Researcher: The target is UPF0178 protein KJ567_06725: MLHIFVDADACPVKQEVCRVASRYRLDVTLVANSWMRVPNERWLALEVVEGGFDAADDWIVKHVQPHDIVVTADIPLARRCLMEGARVIGPTGKPFTENNIGQAVATRDLLSELRGAGEITGGPPPLGRSDRSRFLRQLDEAIQSIRRTHPISAAERSLPADTEDGAGEG

The starting minibinder is: HSKHLSPKQKKRKKKLRKQIRKLAKKIKKFLRKYAPEALGLGSSEKTLGQSPKQQKAITAQIEKFLRDLKKLRRKLAQ

Predicted starting complex, target first:
């Protein structure tokens, strides 16, 4: 079953994820390094991961399955999740792919060098309104795409060794 | 602070800082055109419509800028 994991520590689109997931009846796990208040919904979980650096990232990579969705701005985490067969979407609505992840890495490193040289100031740009709209569209498209190519069947959980001889003539 | 540097070292560092500023100008101009979201300018239709071949070329240029900037900064730190 399609699951959505969110790198929640700095995610500005948690409300957007929850809104879309509720509409599609998908389970969401928010993964964070510290406790945060989340709505009390059966489909929404908070996983607080204690430990050193990257503990939350390691948790996501360990639990993600092929064709799950991961929401993160963290490029190293995005790359690791892609290697596990997940779809990865940034908070700006950018889908990370094997074809574009190299550009994302190079750009981040270049910006870091510019900051170290004193040629730019400040951190990453704030999330804009168009970014939120693009994110909603891209998440919706990813869910629809996965459902079309990997439909979920309740029959997969049925392994009824218990009834084969008792009900076989019916 | 540079008060512990020789006059020759001060002149060398000043020249390297000028080279870095010139390169940074070129980088910012390139990013404004081909990757404006990196500078907080939001995605453009031009960025969204880039082909895989165009993405590879842009990545290669970014990687070259990164190498060149690192080289100058390394020289400045010496």
């Amino acid at each position: 079953m399609l699951h959505i994991f969110v790198d929640a520590d700095a995610c500005p689109v948690k409300q957007e994820v929850c809104r879309v997931a509720s509409r599609y009846r998908l389970d969401v796990t928010l993964v964070a390094n510290s406790w945060m208040r989340v709505p009390n919904e059966r489909w929404l979980a908070l996983e607080v991961v204690e430990g050193g650096f990257d503990a939350a990232d390691d948790w996501i990579v360990k639990h993600v399955q092929p064709h799950d969705i991961v929401v993160t701005a963290d490029i190293p985490l995005a790359r690791r999740c892609l290697m596990e067969g997940a779809r990865v979407i940034g908070p700006t609505g950018k889908p990370f792919t094997e074809n574009n992840i190299g550009q994302a890495v190079a750009t981040r490193d270049l910006l870091s060098e510019l900051r170290g040289a004193g040629e730019i100031t400040g951190g990453p740009p704030p999330l804009g309104r168009s970014d939120r709209s693009r994110f909603l569209r891209q998440l919706d498209e990813a869910i629809q795409s996965i459902r079309r190519t990997h439909p979920i069947s309740a029959a997969e959980r049925s392994l009824p060794a218990d009834t084969e001889d008792g009900a076989g003539e019916g | 602070h540079s008060k512990h540097l020789s006059p020759k070292q001060k002149k060398r560092k000043k020249k390297l800082r000028k080279q870095i500023r010139k390169l940074a100008k070129k980088i910012k101009k390139f990013l404004r055109k081909y990757a404006p979201e990196a500078l907080g300018l939001g995605s453009s239709e031009k960025t969204l419509g880039q082909s895989p071949k165009q993405q590879k070329a842009i990545t290669a240029q970014i990687e070259k800028f990164l190498r060149d900037l690192k080289k100058l900064r390394r020289k400045l730190a010496q």

Where do they meet?

Modeller: Two binder helices, joined by a loop, lie against a helical stretch of the target. Binder Ile27, Ile62, Phe65, Leu66 and Leu69 gather around target Leu110 and Leu114. Alongside, binder Lys28 and Arg73 form salt bridges with target Glu119 and Glu113, respectively. Every structure and verdict on binding here is computed from a model, not measured.

Researcher: What do I20R in the first helix and T59L in the second do?

Modeller: Together they are predicted to be neutral. Arg20 settles against target Ala117, but Leu59 only grazes target Gln103, where threonine packed, and binder Lys28 loses its salt bridge. Gains and losses may cancel.

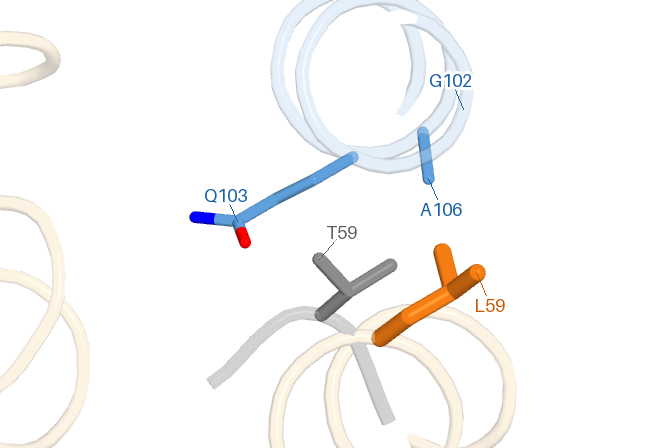
T59L beside target Gly102, Gln103 and Ala106, with the old side chain gray, the new one orange and target residues blue. Each close-up shows one of several predicted models, with close polar atoms joined by dashes; only those that persist from model to model count as bonds in the text.

Researcher: And L48I in the loop, with F65Y in the second helix?

Modeller: Predicted affinity holds steady. Ile48 gives up a faint touch on target Arg134, while Tyr65 keeps an aromatic ring against target Leu110.

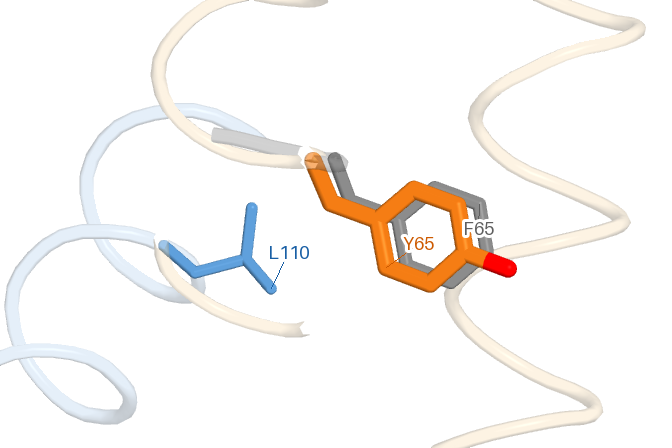
F65Y next to target Leu110.

Researcher: What about K28R, L31G and F65E?

Modeller: They are predicted to destabilize the complex severely. Arg28 keeps the salt bridge to target Glu119 but not the packing, Gly31 cannot reach target Leu111, and Glu65 puts charge against target Leu110. That charge, or glycine loosening the first helix, could be responsible. The starting sequence remains the working design.

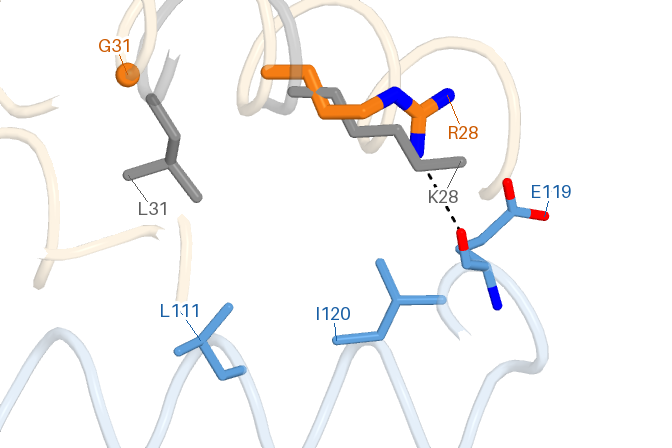
K28R and L31G with target Leu111, Glu119 and Ile120.

Researcher: How do K28W, L31W and A35Q fare?

Modeller: The predicted effect is negative. Trp31 spreads across target Thr107, Leu110, Leu111 and Leu114, and Gln35 hydrogen-bonds to Thr107. Trp28, however, abandons target Glu119 without finding another partner, which may outweigh those gains.

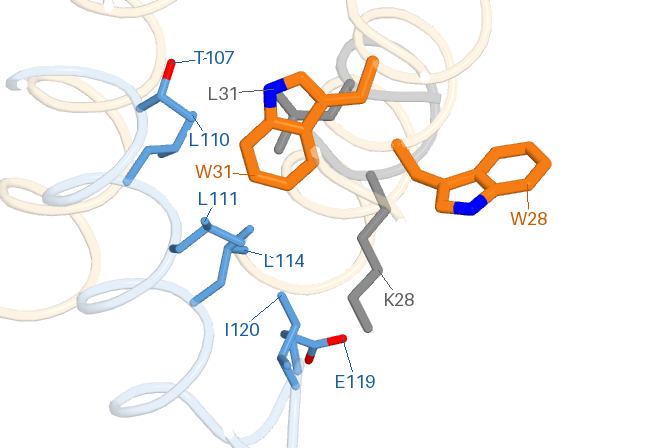
L31W and K28W among target Thr107, Leu110, Leu111, Leu114, Glu119 and Ile120.

Researcher: What does L39Y do in the loop?

Modeller: It is predicted to be tolerated, without benefit. Like leucine, the tyrosine only brushes target Leu111.

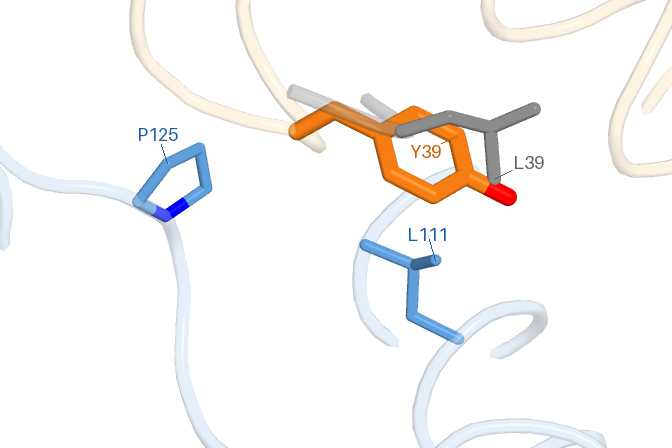
L39Y near target Leu111 and Pro125.

Researcher: And I27M, I62Y and K70H, across both helices?

Modeller: Predicted affinity falls sharply, and the model cannot place the binder reliably. Both isoleucines rested on target Leu110, and Lys70 on target Glu113. The replacements may disrupt that close fit, but none can be singled out.

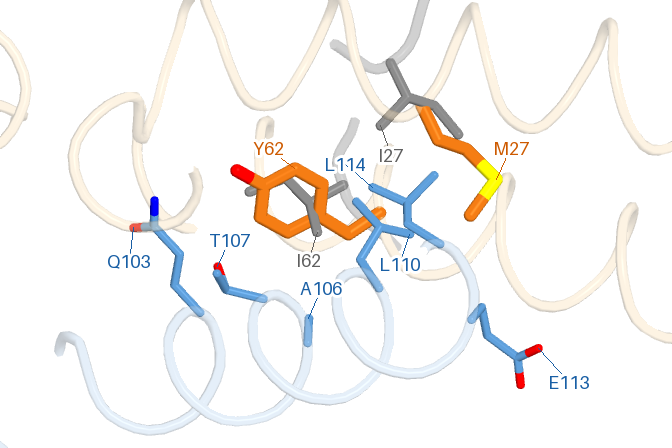
I62Y and I27M with target Gln103, Ala106, Thr107, Leu110, Glu113 and Leu114.

Researcher: What happens with L31I and L66Y?

Modeller: This variant is predicted to be neutral. Ile31 sits more firmly on target Leu111, and Tyr66 retains leucine's contacts with target Asp109, Leu110 and Glu113. There seems to be room for a ring, but no advantage.

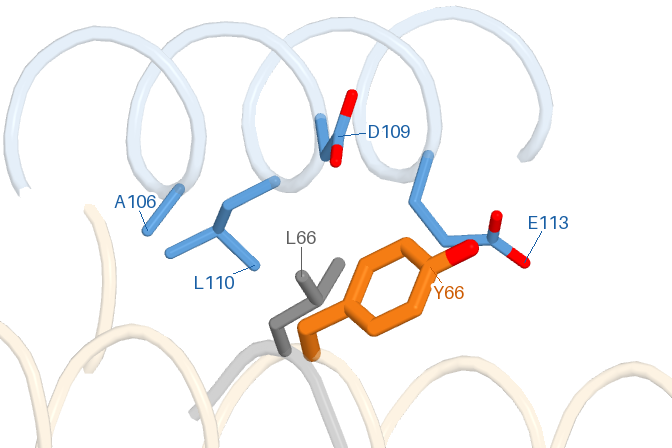
L66Y against target Ala106, Asp109, Leu110 and Glu113.

Researcher: How about A24L in the first helix?

Modeller: It is predicted to be deleterious. Alanine touched target Glu119; leucine also reaches Leu114 and Ala117. But binder Lys28 loses its salt bridge, and binder Leu66 and Leu69 lose some packing, suggesting that the extra bulk displaces its neighbours.

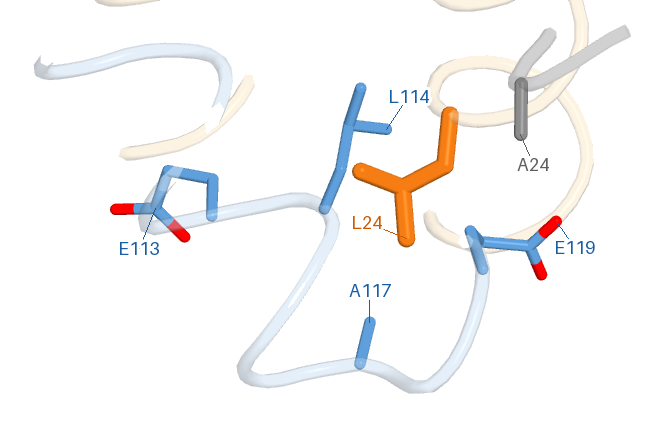
A24L amid target Glu113, Leu114, Ala117 and Glu119.

Researcher: And Q55I, early in the second helix?

Modeller: Predicted affinity rises. Glutamine only skimmed the target, whereas isoleucine nestles against target Asn100 and Gln103, and binder Ile58 now meets Gln103 too. Even polar residues offer carbon surfaces, which a branched hydrophobic side chain may cover better. This becomes the working design.

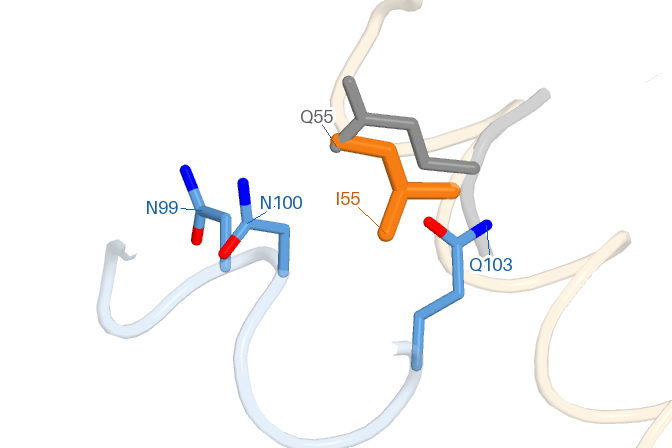
Q55I beside target Asn99, Asn100 and Gln103.

Researcher: What do S44P and L48M do in the loop?

Modeller: They are predicted to stabilize the complex. Serine had no lasting contact, but Pro44 rests on target Lys94 and Arg134. Met48 trades Arg134 for target Lys94, Pro95 and Gln138, and binder Glu45 gains a salt bridge to Arg134. Proline may stiffen the loop while flexible methionine fits the surface. Both are carried forward.

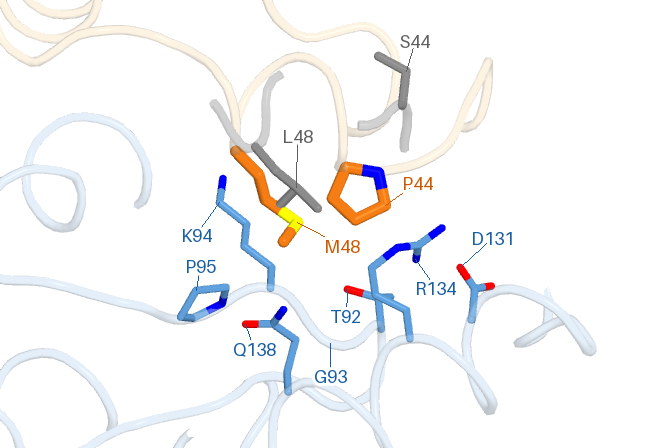
L48M and S44P with target Thr92, Gly93, Lys94, Pro95, Asp131, Arg134 and Gln138.

Researcher: What about E37L and P44Y, also in the loop?

Modeller: The pair is predicted to be damaging. Leu37 forfeits the salt bridge to target Lys94. Tyr44 keeps proline's partners and adds target Pro95, but binder Met48 loses its packing. Lost charge pairing and crowding are both plausible causes.

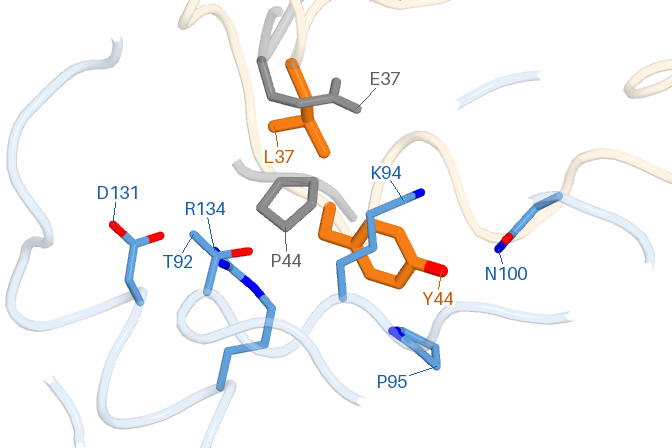
P44Y and E37L near target Thr92, Lys94, Pro95, Asn100, Asp131 and Arg134.

Researcher: And I62T in the second helix?

Modeller: Predicted affinity hardly moves. Threonine, branched like isoleucine, still lies against target Ala106 and Leu110.

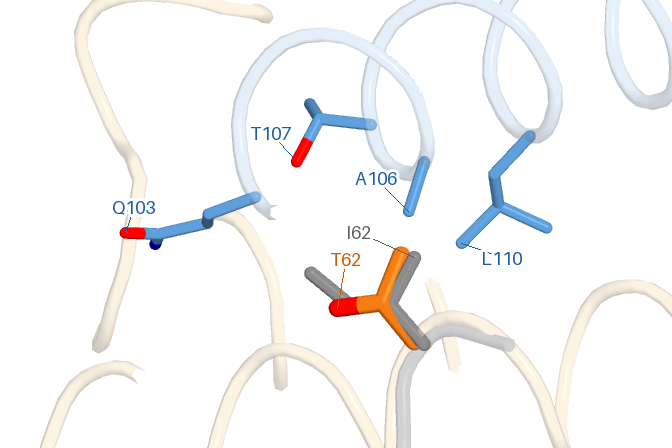
I62T facing target Gln103, Ala106, Thr107 and Leu110.

Researcher: How does F65M compare?

Modeller: It is predicted to be tolerated. Methionine makes lighter contact with target Leu110, so the ring appears dispensable. The working design keeps Phe65.

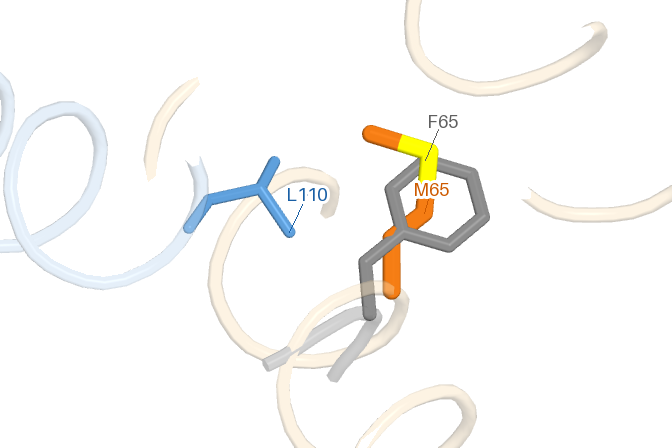
F65M next to target Leu110.

Researcher: What about K28F, L39Y and I62T together?

Modeller: The predicted effect is positive. Phe28 exchanges the salt bridge with target Glu119 for hydrophobic contact with Leu114 and Ile120. Tyr39 now lies against target Leu111, Ile120, Gly123 and Pro124, hydrogen-bonding to the backbone of Gly122 and Gly123. Thr62 keeps isoleucine's contacts. L39Y and I62T were each neutral on earlier backgrounds, so Phe28 may help tyrosine settle, though nothing isolates its role. All three enter the working design.

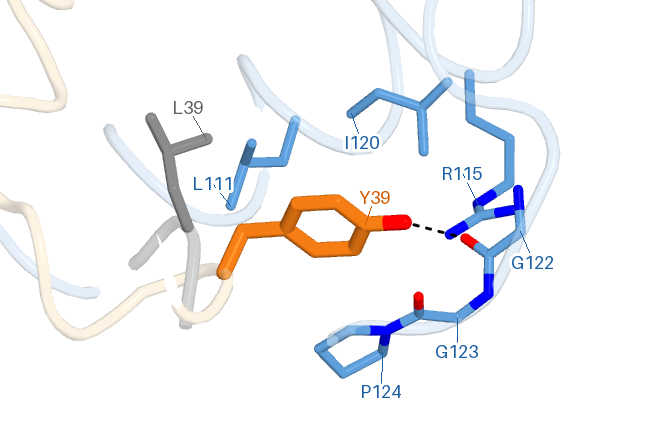
L39Y with target Leu111, Arg115, Ile120, Gly122, Gly123 and Pro124, the old binder overlaid on the new pose.

Researcher: And Y39F, with P52R in the second helix?

Modeller: The combination is predicted to be neutral. Phe39 loses the hydrogen bonds but keeps the packing, suggesting that the ring matters more than the hydroxyl. Arg52 touches target Asn99 more lightly than proline does.

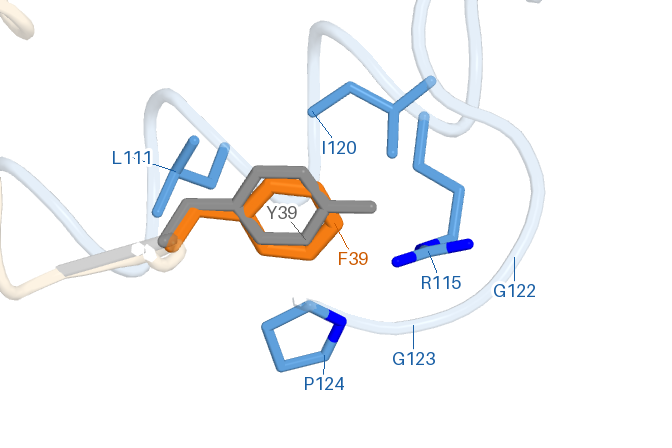
Y39F among target Leu111, Arg115, Ile120, Gly122, Gly123 and Pro124.

Researcher: What do Y39L, S43T and I55L do?

Modeller: Predicted affinity falls. Leu39 retains only a glancing contact with target Leu111. Thr43 packs against target Arg134 instead of hydrogen-bonding to it, while Leu55 still covers target Asn99 and Asn100. Losing the ring is the likeliest cause, though it is not isolated.

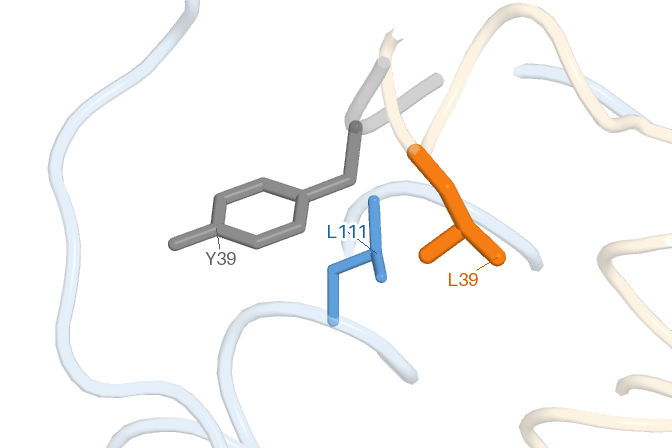
Y39L near target Leu111, with the old binder overlaid on the new pose.

Researcher: And Y39L with E45S?

Modeller: The predicted effect is strongly negative. Leu39 again leaves the target's glycine-rich loop, and Ser45 loses the salt bridges to target Arg134 and Arg137. The steeper drop than in the previous variant suggests that this charge pairing matters too.

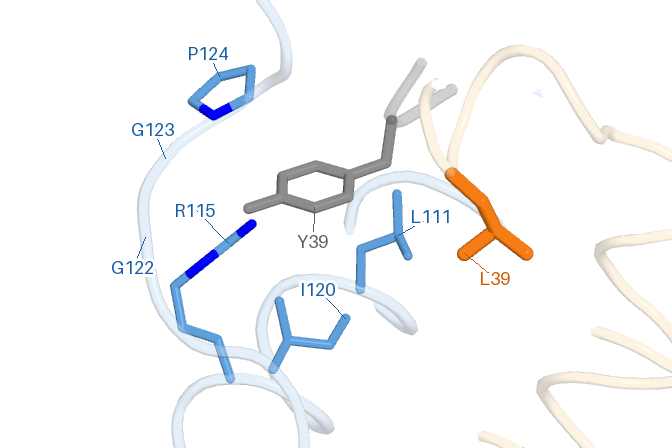
Y39L with target Leu111, Arg115, Ile120, Gly122, Gly123 and Pro124.

Researcher: What about E37N?

Modeller: It is predicted to destabilize the complex. Shorter and uncharged, asparagine still touches target Lys94 but loses the salt bridge and the contact with target Thr92. Binder Met48 also slips off Lys94. Glutamate's charge and reach probably both help.

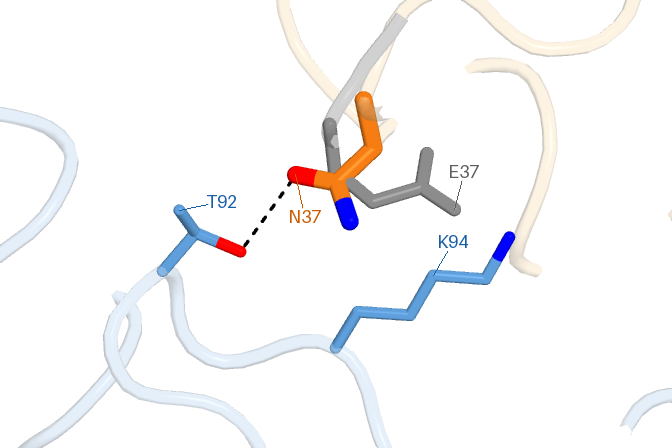
E37N beside target Thr92 and Lys94.

Researcher: Which design comes out best overall?

Modeller: The one carrying K28F, L39Y, S44P, L48M, Q55I and I62T. Its predicted affinity is far above the start's, and its interface is modelled confidently.

Its sequence is: HSKHLSPKQKKRKKKLRKQIRKLAKKIFKFLRKYAPEAYGLGSPEKTMGQSPKQIKAITAQTEKFLRDLKKLRRKLAQ

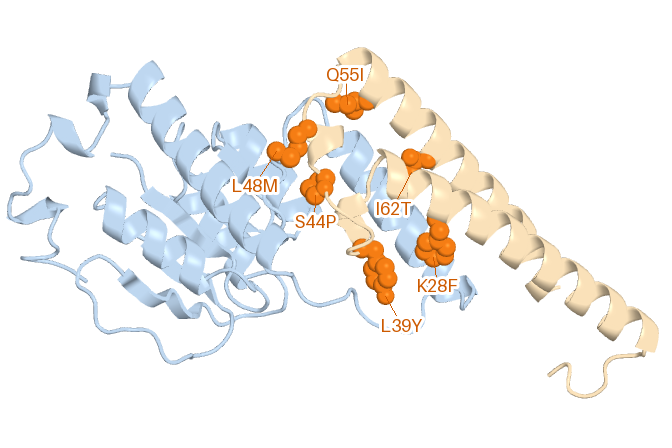
The whole final complex, with the target pale blue, the binder pale orange and the changed side chains as orange spheres.

Researcher: So what does this target want from a binder?

Modeller: The predictions favor hydrophobic cover for target Leu110, Leu111, Leu114 and Ile120, from binder positions 27, 28, 31, 65, 66 and 69. With Phe28 present, they favor an aromatic ring at 39, against the target's glycine-rich loop. Binder Ile55 suits target Asn99 and Asn100, and Arg73 pairs with target Glu113.

Around target Lys94, Arg134 and Arg137, they favor glutamates at binder 37 and 45, with Pro44 and Met48 packing nearby. Position 62 accepts isoleucine or threonine, and 65 accepts phenylalanine, tyrosine or methionine.

They disfavor extra bulk at 24 and removing the loop's glutamates. Tryptophans at 28 and 31, glycine at 31, glutamate at 65 and tyrosine at 44 or 62 also warrant caution, though each appears only alongside other mutations.